# Mutating a nanobody against a BolA/IbaG family protein

The target was a BolA/IbaG family iron-sulfur metabolism protein from Gammaproteobacteria.

Target sequence: MQDTIAKRLREAIAVEHLEVNMDGDRCALLVVSDAFEGLNAVKRQQLVYQHIGEFISSGEIHAVSINALTGAQWRAK

Starting nanobody, numbered sequentially along the chain: QVQLVESGGGLVQAGDSLRLACAASGITDSIQTMGWFRQAPGKEREYIARIGWATGTTYYADSVKGRYTISRDNAKNTAYLQMNSLKPEDTANYYCAASDMYLGENWAEDLAYWGQGTQVTVSS

Co-folded model of the target and the binder:
């Protein structure tokens, strides 16, 4: 499941850094991309969610958290 | 830290409508789900509705399906619960809650943030 989600996101978004962590039936996403430049938190989450929402609606994962950062935000950490 | 403040509760008659609001303040960028619970006197807390913050995807408990509508205004960091065709059995303390996760159908996760509640009383 983890590799499937990661593949889907890398195909859809130009990621600088990606972490996909599964904890049972919960998934935590850290997505780093300059595609998020100029987007507020809601729009960043929409951009990510549109590519993985089917896994939630199908029941393959039961919950997901989305942490969406620009490259600048990530590198400043 | 996110703070949630409910408003819009009150005393109404059966058949009436009410709209509850839940305003979020503080560090709200982490909010991914907003939801509503209720607890009637002497009963267990009941999960009644939720909305995905960015997605608008909704869930409703069978007890309120067709009568309640949850919505949100992301710019105001506010979720709304429109309650129509109210019945005396809808009398409860209504709590807003929020999660840092998008939740699937029938998933009941511990929510990270809770409001203090607003009382809704429906008289016959």
């Amino acid at each position: 499941m983890q590799d499937t989600i990661a593949k889907r996101l890398r195909e859809a978004i130009a990621v600088e850094h990606l972490e996909v962590n599964m904890d049972g039936d919960r998934c935590a996403l850290l997505v780093v991309s300059d595609a998020f430049e100029g987007l507020n938190a809601v729009k960043r989450q929409q951009l990510v969610y549109q590519h993985i929402g089917e896994f939630i609606s199908s029941g393959e994962i039961h919950a997901v958290s989305i942490n969406a950062l620009t490259g600048a935000q990530w590198r400043a950490k | 830290q996110v703070q949630l403040v409910e408003s819009g509760g009150g005393l109404v008659q059966a058949g009436d409508s009410l709209r509850l609001a839940c305003a979020a303040s503080g560090i709200t960028d982490s909010i991914q789900t907003m939801g509503w619970f209720r607890q009637a006197p002497g009963k267990e807390r009941e999960y009644i509705a939720r909305i995905g913050w960015a997605t608008g995807t909704t869930y409703y408990a069978d007890s309120v399906k067709g009568r309640y509508t949850i919505s949100r205004d992301n710019a105001k960091n506010t979720a709304y619960l429109q309650m129509n065709s109210l019945k005396p059995e809808d009398t409860a303390n209504y709590y807003c809650a929020a999660s840092d996760m998008y939740l699937g159908e029938n998933w009941a996760e511990d929510l990270a943030y809770w409001g203090q509640g607003t009382q809704v009383t429906v008289s016959s």

All structures and binding effects described here were computed, and none was measured experimentally.

## 1. Positions 54, 101, 102 and 107

The first variant changed the nanobody's A to L at position 54, M to L at 101, Y to L at 102 and W to Q at 107. Predicted affinity fell sharply from that of the starting design, and the complex could not be modelled reliably.

In CDR2, A54 had rested against target V42. In CDR3, M101 had covered target R26 and the strand from A63 to S65, while W107 lay over target D25, R26, H62 and A63. Y102 had touched target Y49 and I66, hydrogen-bonded to Q45 and paired its backbone with V64. Losing two aromatic rings may have been costly, but no mutation could be blamed individually.

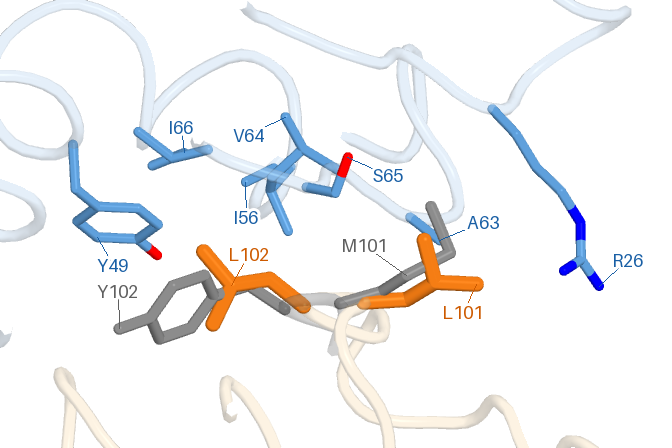
Y to L at 102 and M to L at 101 near target R26, Y49 and V64, with old side chains gray, new ones orange and target residues blue. The close-ups each come from a single predicted structure, whose polar contacts are dashed; the text goes by what most predictions agree on, which may be fewer bonds.

## 2. Positions 32 and 101

Changing Q to E at position 32 and M to Y at 101 was predicted to diminish binding greatly. No dependable structure emerged. Q32, in CDR1, had lain against target Q45, S65 and I66 and hydrogen-bonded to the I66 backbone. Glutamate keeps glutamine's shape but adds a charge and cannot donate a hydrogen bond, which may have mattered. The rigid tyrosine might also have fitted poorly where methionine could flex.

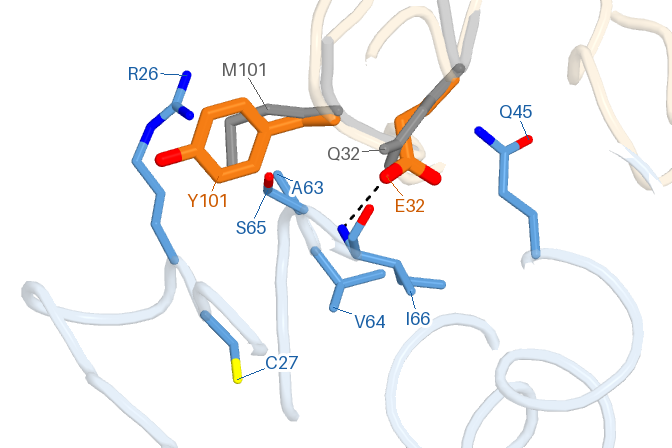
M to Y at 101 and Q to E at 32, with target R26, Q45, S65 and I66.

## 3. Positions 31, 53, 54 and 102

This variant combined I to N at position 31, W to I at 53, A to T at 54 and Y to T at 102. The calculation strongly disfavored it and left its placement uncertain. I31 and W53 had only grazed target Q45 and V42, respectively. The larger loss was plausibly at 102, where a short, polar threonine would cover little of target Y49, although the other mutations could have contributed.

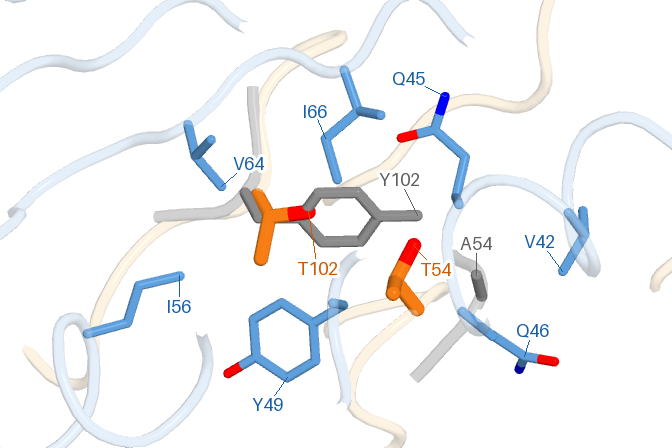
Y to T at 102 and A to T at 54, with target V42, Q46 and Y49.

## 4. Position 102

With only Y to V at position 102, predicted affinity decreased. The model could not settle on a bound arrangement. Valine retains a backbone able to pair with target V64, so the loss probably came from the side chain, which has no hydroxyl for target Q45 and much less reach toward Y49 and I66.

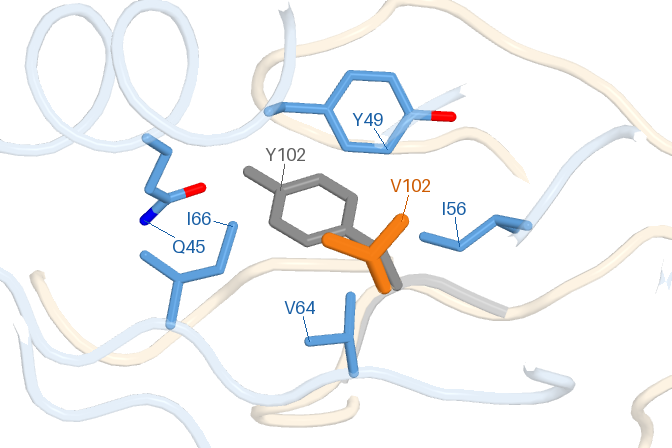
Y to V at 102, with target Q45, Y49, V64 and I66.

## 5. Positions 29, 31, 100 and 102

The mutations D to I at position 29, I to V at 31, D to T at 100 and Y to L at 102 made the nanobody far less likely to bind, by the model. Its position on the target was unresolved. D29 had touched target A41 and hydrogen-bonded through its backbone to Q45, whereas D100 had merely brushed target S65. Leucine at 102 was shared with the first variant, but again the accompanying mutations obscured its effect.

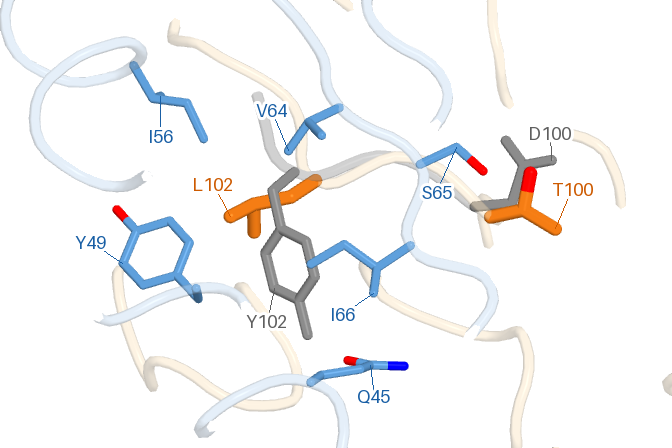
Y to L at 102 and D to T at 100, with target Y49, V64 and S65.

## 6. Position 104

Replacing G with N at position 104 lowered predicted affinity. No reliable complex was obtained. G104 had formed a backbone-to-backbone hydrogen bond with H62, in a target loop. Glycine allows tight turns and close approach, so an added side chain may have strained CDR3 or crowded this contact.

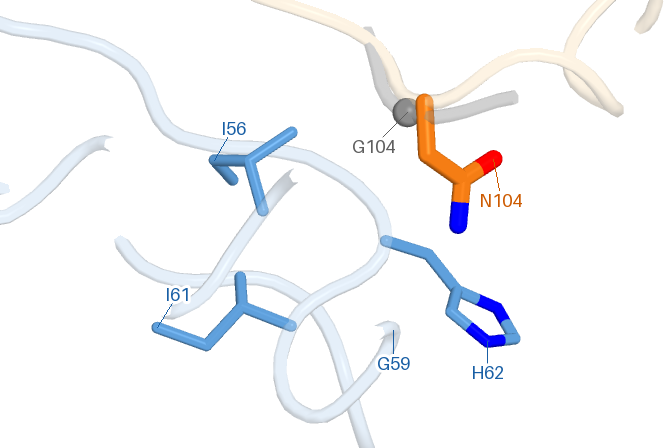
G to N at 104, with target I56, G59, I61 and H62.

## 7. Position 109

Changing E to N at position 109 was predicted to boost binding, and this variant became the best design so far. E109 had formed a salt bridge with target R26, whereas N109 made no lasting contact. Nanobody W107 also drew away from target D25 and H62. These losses did not explain the gain, though they suggested that this particular salt bridge was dispensable.

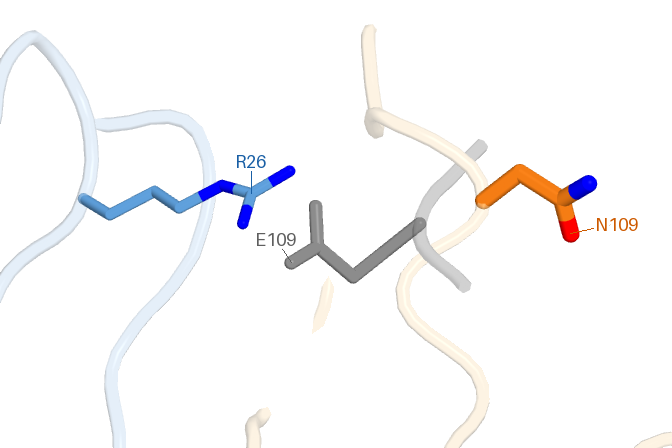
E to N at 109, with target R26.

## 8. Positions 103 and 108

On the N109 background, L to F at position 103 and A to I at 108 produced a large rise in predicted affinity. Both were carried forward.

L103 had only skimmed target I56, H62 and A63. F103 settled against A63, whose small side chain can leave room for a flat ring, and the neighboring Y102 gained packing against target V64. Position 108 had no persistent target contact before or after, but isoleucine might have stabilized the loop. The two contributions were not separated.

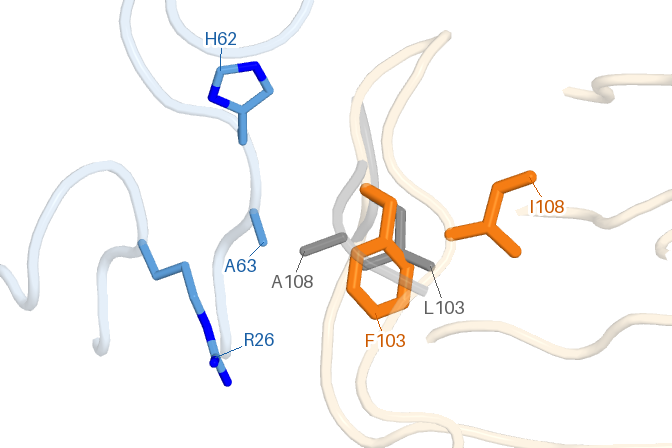
L to F at 103 and A to I at 108, with target R26, H62 and A63.

## 9. Positions 101 and 102

Predicted affinity fell below that of the best design so far with M to W at position 101 and Y to I at 102. W101 kept methionine's contacts and reached target C27 as well. I102 preserved the contact with target Y49 and the backbone pairing with V64, but lost the Q45 hydrogen bond and the I66 contact. The backbone of nanobody I31 gained a hydrogen bond to target Q45. In this setting, the losses at 102 may have outweighed the gains.

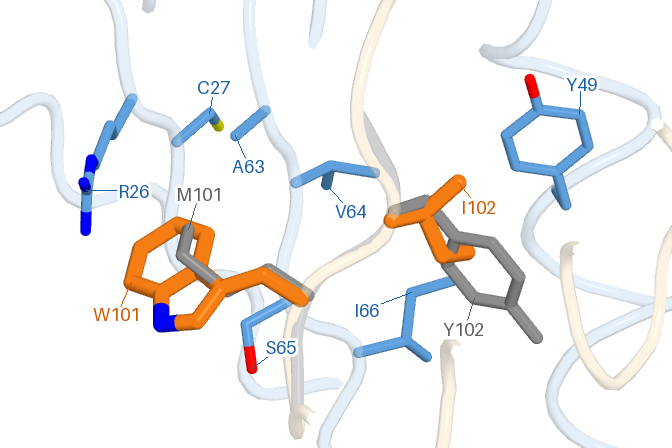
Y to I at 102 and M to W at 101, with target C27, Y49, V64 and I66.

## 10. Positions 32 and 100

Pairing Q to E at position 32 with D to R at 100 was heavily disfavored by the calculation. The binding geometry was left in doubt. In the best design so far, the backbone of D100 hydrogen-bonded to target S65, and a long side chain of opposite charge could have disturbed that alignment. E32 had now appeared in two poorly scoring variants, consistent with a need for the glutamine amide, though it was never tested alone.

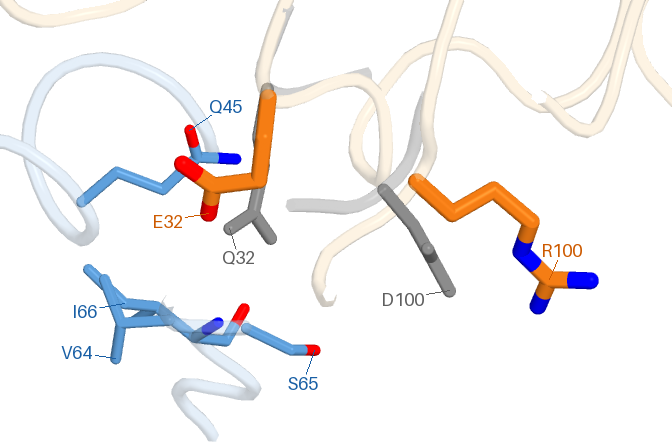
Q to E at 32 and D to R at 100, with the variant laid onto the earlier design's pose beside target Q45, S65 and I66.

## 11. Positions 52 and 104

Mutating G to I at position 52 and G to N at 104 caused a steep decrease in predicted affinity. The model offered no trustworthy complex. G52, in CDR2, had made no sustained target contact, while G104 still paired with target H62. Since N104 had been unfavorable alone, it was a likely contributor, and the effect of I52 remained unclear.

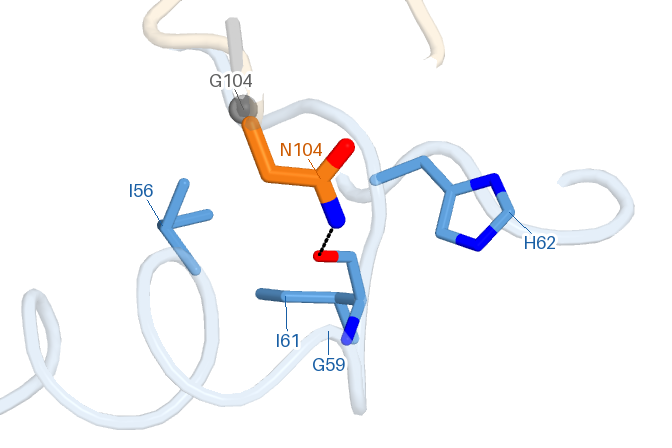
G to N at 104, with target I56, G59, I61 and H62.

## 12. Positions 29, 102, 103 and 110

This variant carried D to Q at position 29, Y to F at 102, F to Y at 103 and D to S at 110. It was much less likely to bind, by the model, and could not be placed with confidence. D110 had formed a salt bridge with target R26, which serine could not replace. F102 lacked the hydroxyl for target Q45, Y103 added a polar group to the ring beside target A63, and Q29 altered the residue next to target A41. Any of these could have contributed.

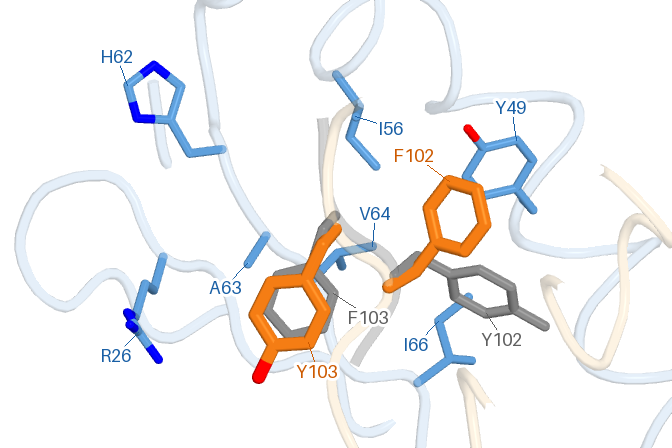
Y to F at 102 and F to Y at 103, with target Y49, A63 and V64.

## 13. Positions 31 and 103

Changing I to A at position 31 and F to W at 103 was predicted to diminish binding substantially. The resulting structure was too uncertain to interpret. Tryptophan may have been too bulky for the space beside target A63. Alternatively, although I31 had scarcely met target Q45, its side chain may have supported CDR1.

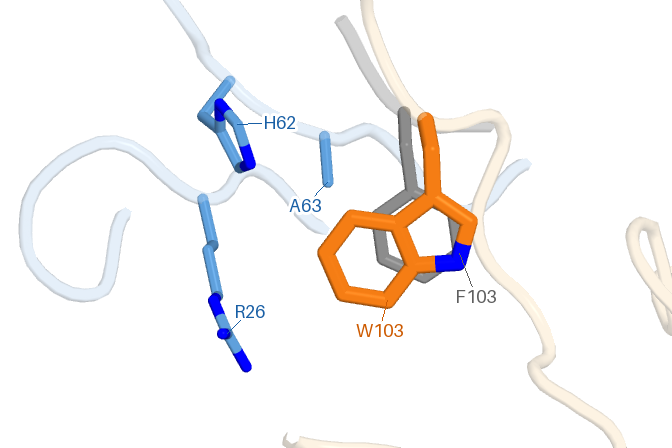
F to W at 103, with target R26, H62 and A63.

## 14. Positions 54 and 100

With A to G at position 54 and D to I at 100, predicted affinity fell a long way. No well-defined complex was found. A54 had nestled against V42 and Q45 on the target helix, with a backbone hydrogen bond to Q46. Glycine removes the methyl group and loosens the chain, while branched isoleucine at 100 might have displaced the backbone from target S65.

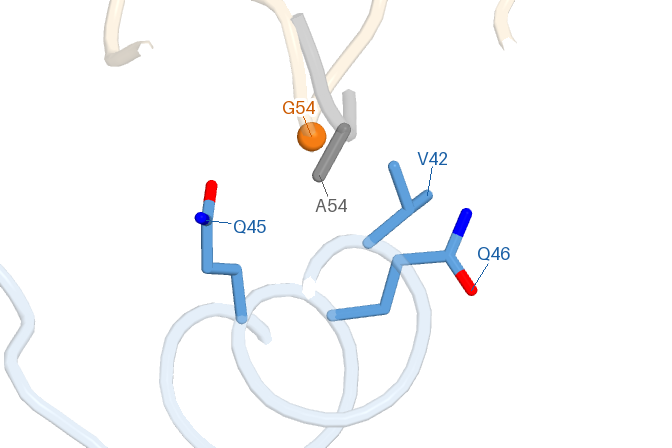
A to G at 54, with the variant laid onto the earlier design's pose beside target V42, Q45 and Q46.

## 15. Positions 52, 101, 102 and 106

Predicted affinity increased with G to I at position 52, M to W at 101, Y to I at 102 and N to A at 106. The variant became the best design so far.

The broad ring of W101 spanned two target strands, adding C27 and A28 to methionine's contacts. I102 kept target Y49 and V64 but gave up Q45 and I66. Elsewhere in the nanobody, the I31 backbone bonded to target Q45, L111 met target R26, and A54 traded its packing against target V42 for Q46.

Because W101 and I102 had been disfavored as a pair in variant 9, the reversal pointed to I52, A106 or both. I52 only grazed target Y49 and A106 made no stable contact, so they may have acted by shaping the loops.

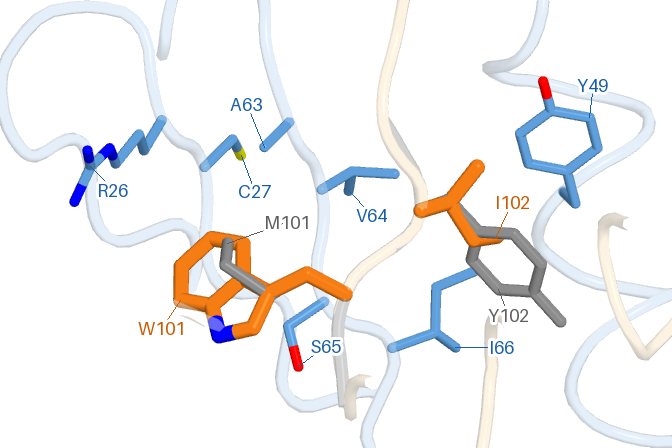
M to W at 101 and Y to I at 102, with target R26, C27, Y49 and V64.

## 16. Positions 101 and 106

Changing W to F at position 101 and A back to N at 106 was strongly disfavored by the calculation. The smaller F101 no longer reached target C27 or A28. Nanobody L111 lost target R26, although W107 regained target H62. N106, like alanine, stayed clear of the target. Reduced coverage of the strands was a plausible cause, but an indirect effect of N106 could not be excluded.

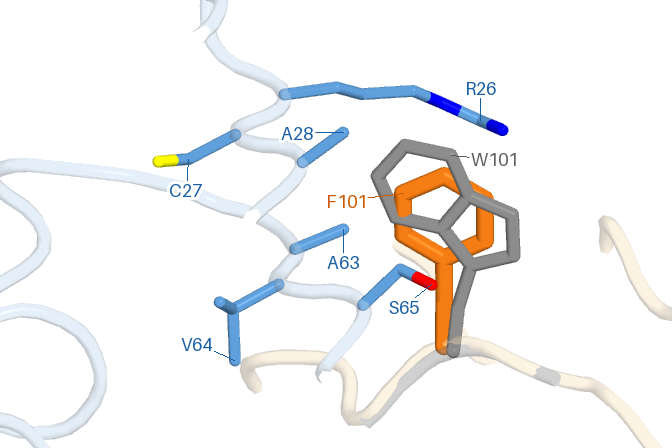
W to F at 101, with target R26, C27, A28 and V64.

## What the predictions favor

Variant 15 was the best design overall, with a confidently modelled interface and much higher predicted affinity than the start. It carried I52, W101, I102, F103, A106, I108 and N109.

Final sequence: QVQLVESGGGLVQAGDSLRLACAASGITDSIQTMGWFRQAPGKEREYIARIIWATGTTYYADSVKGRYTISRDNAKNTAYLQMNSLKPEDTANYYCAASDWIFGEAWINDLAYWGQGTQVTVSS

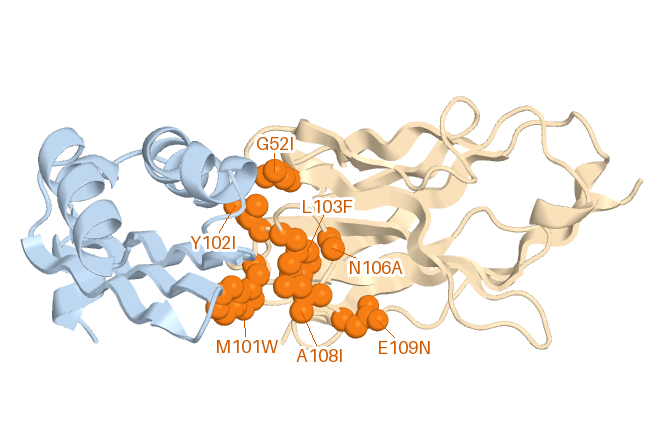
The final complex, with the target pale blue, the nanobody pale orange and side chains that differ from the start as orange spheres.

The predictions favored a CDR3 whose backbone followed the target's strand and adjoining loop, with nanobody positions 100, 102 and 104 hydrogen-bonding to target S65, V64 and H62. Along it, they favored a broad tryptophan at 101 over target R26 to A28 and A63 to S65, phenylalanine at 103 against target A63, and glycine at 104. Position 102 called for a sizeable hydrophobic group against target Y49: tyrosine, or isoleucine when accompanied by W101, I52 and A106. Target R26 was met by the acidic D110 and by L111, while neutral asparagine was preferred to glutamate at 109.

Around the target helix, the favored design retained nanobody D29 beside A41, the Q32 amide between Q45 and the strand's I66, a small A54 against Q45 and Q46, and T55 against Y49.

The clearest mutations to avoid were valine at 102 and asparagine at 104, each disfavored alone. Glutamate at 32, replacements for A54 or D100, and larger rings at 103 were also disfavored, but only in combinations. Residues with little or no target contact changed in every variant that the calculation favored, suggesting that support for the loops mattered alongside the contacts themselves.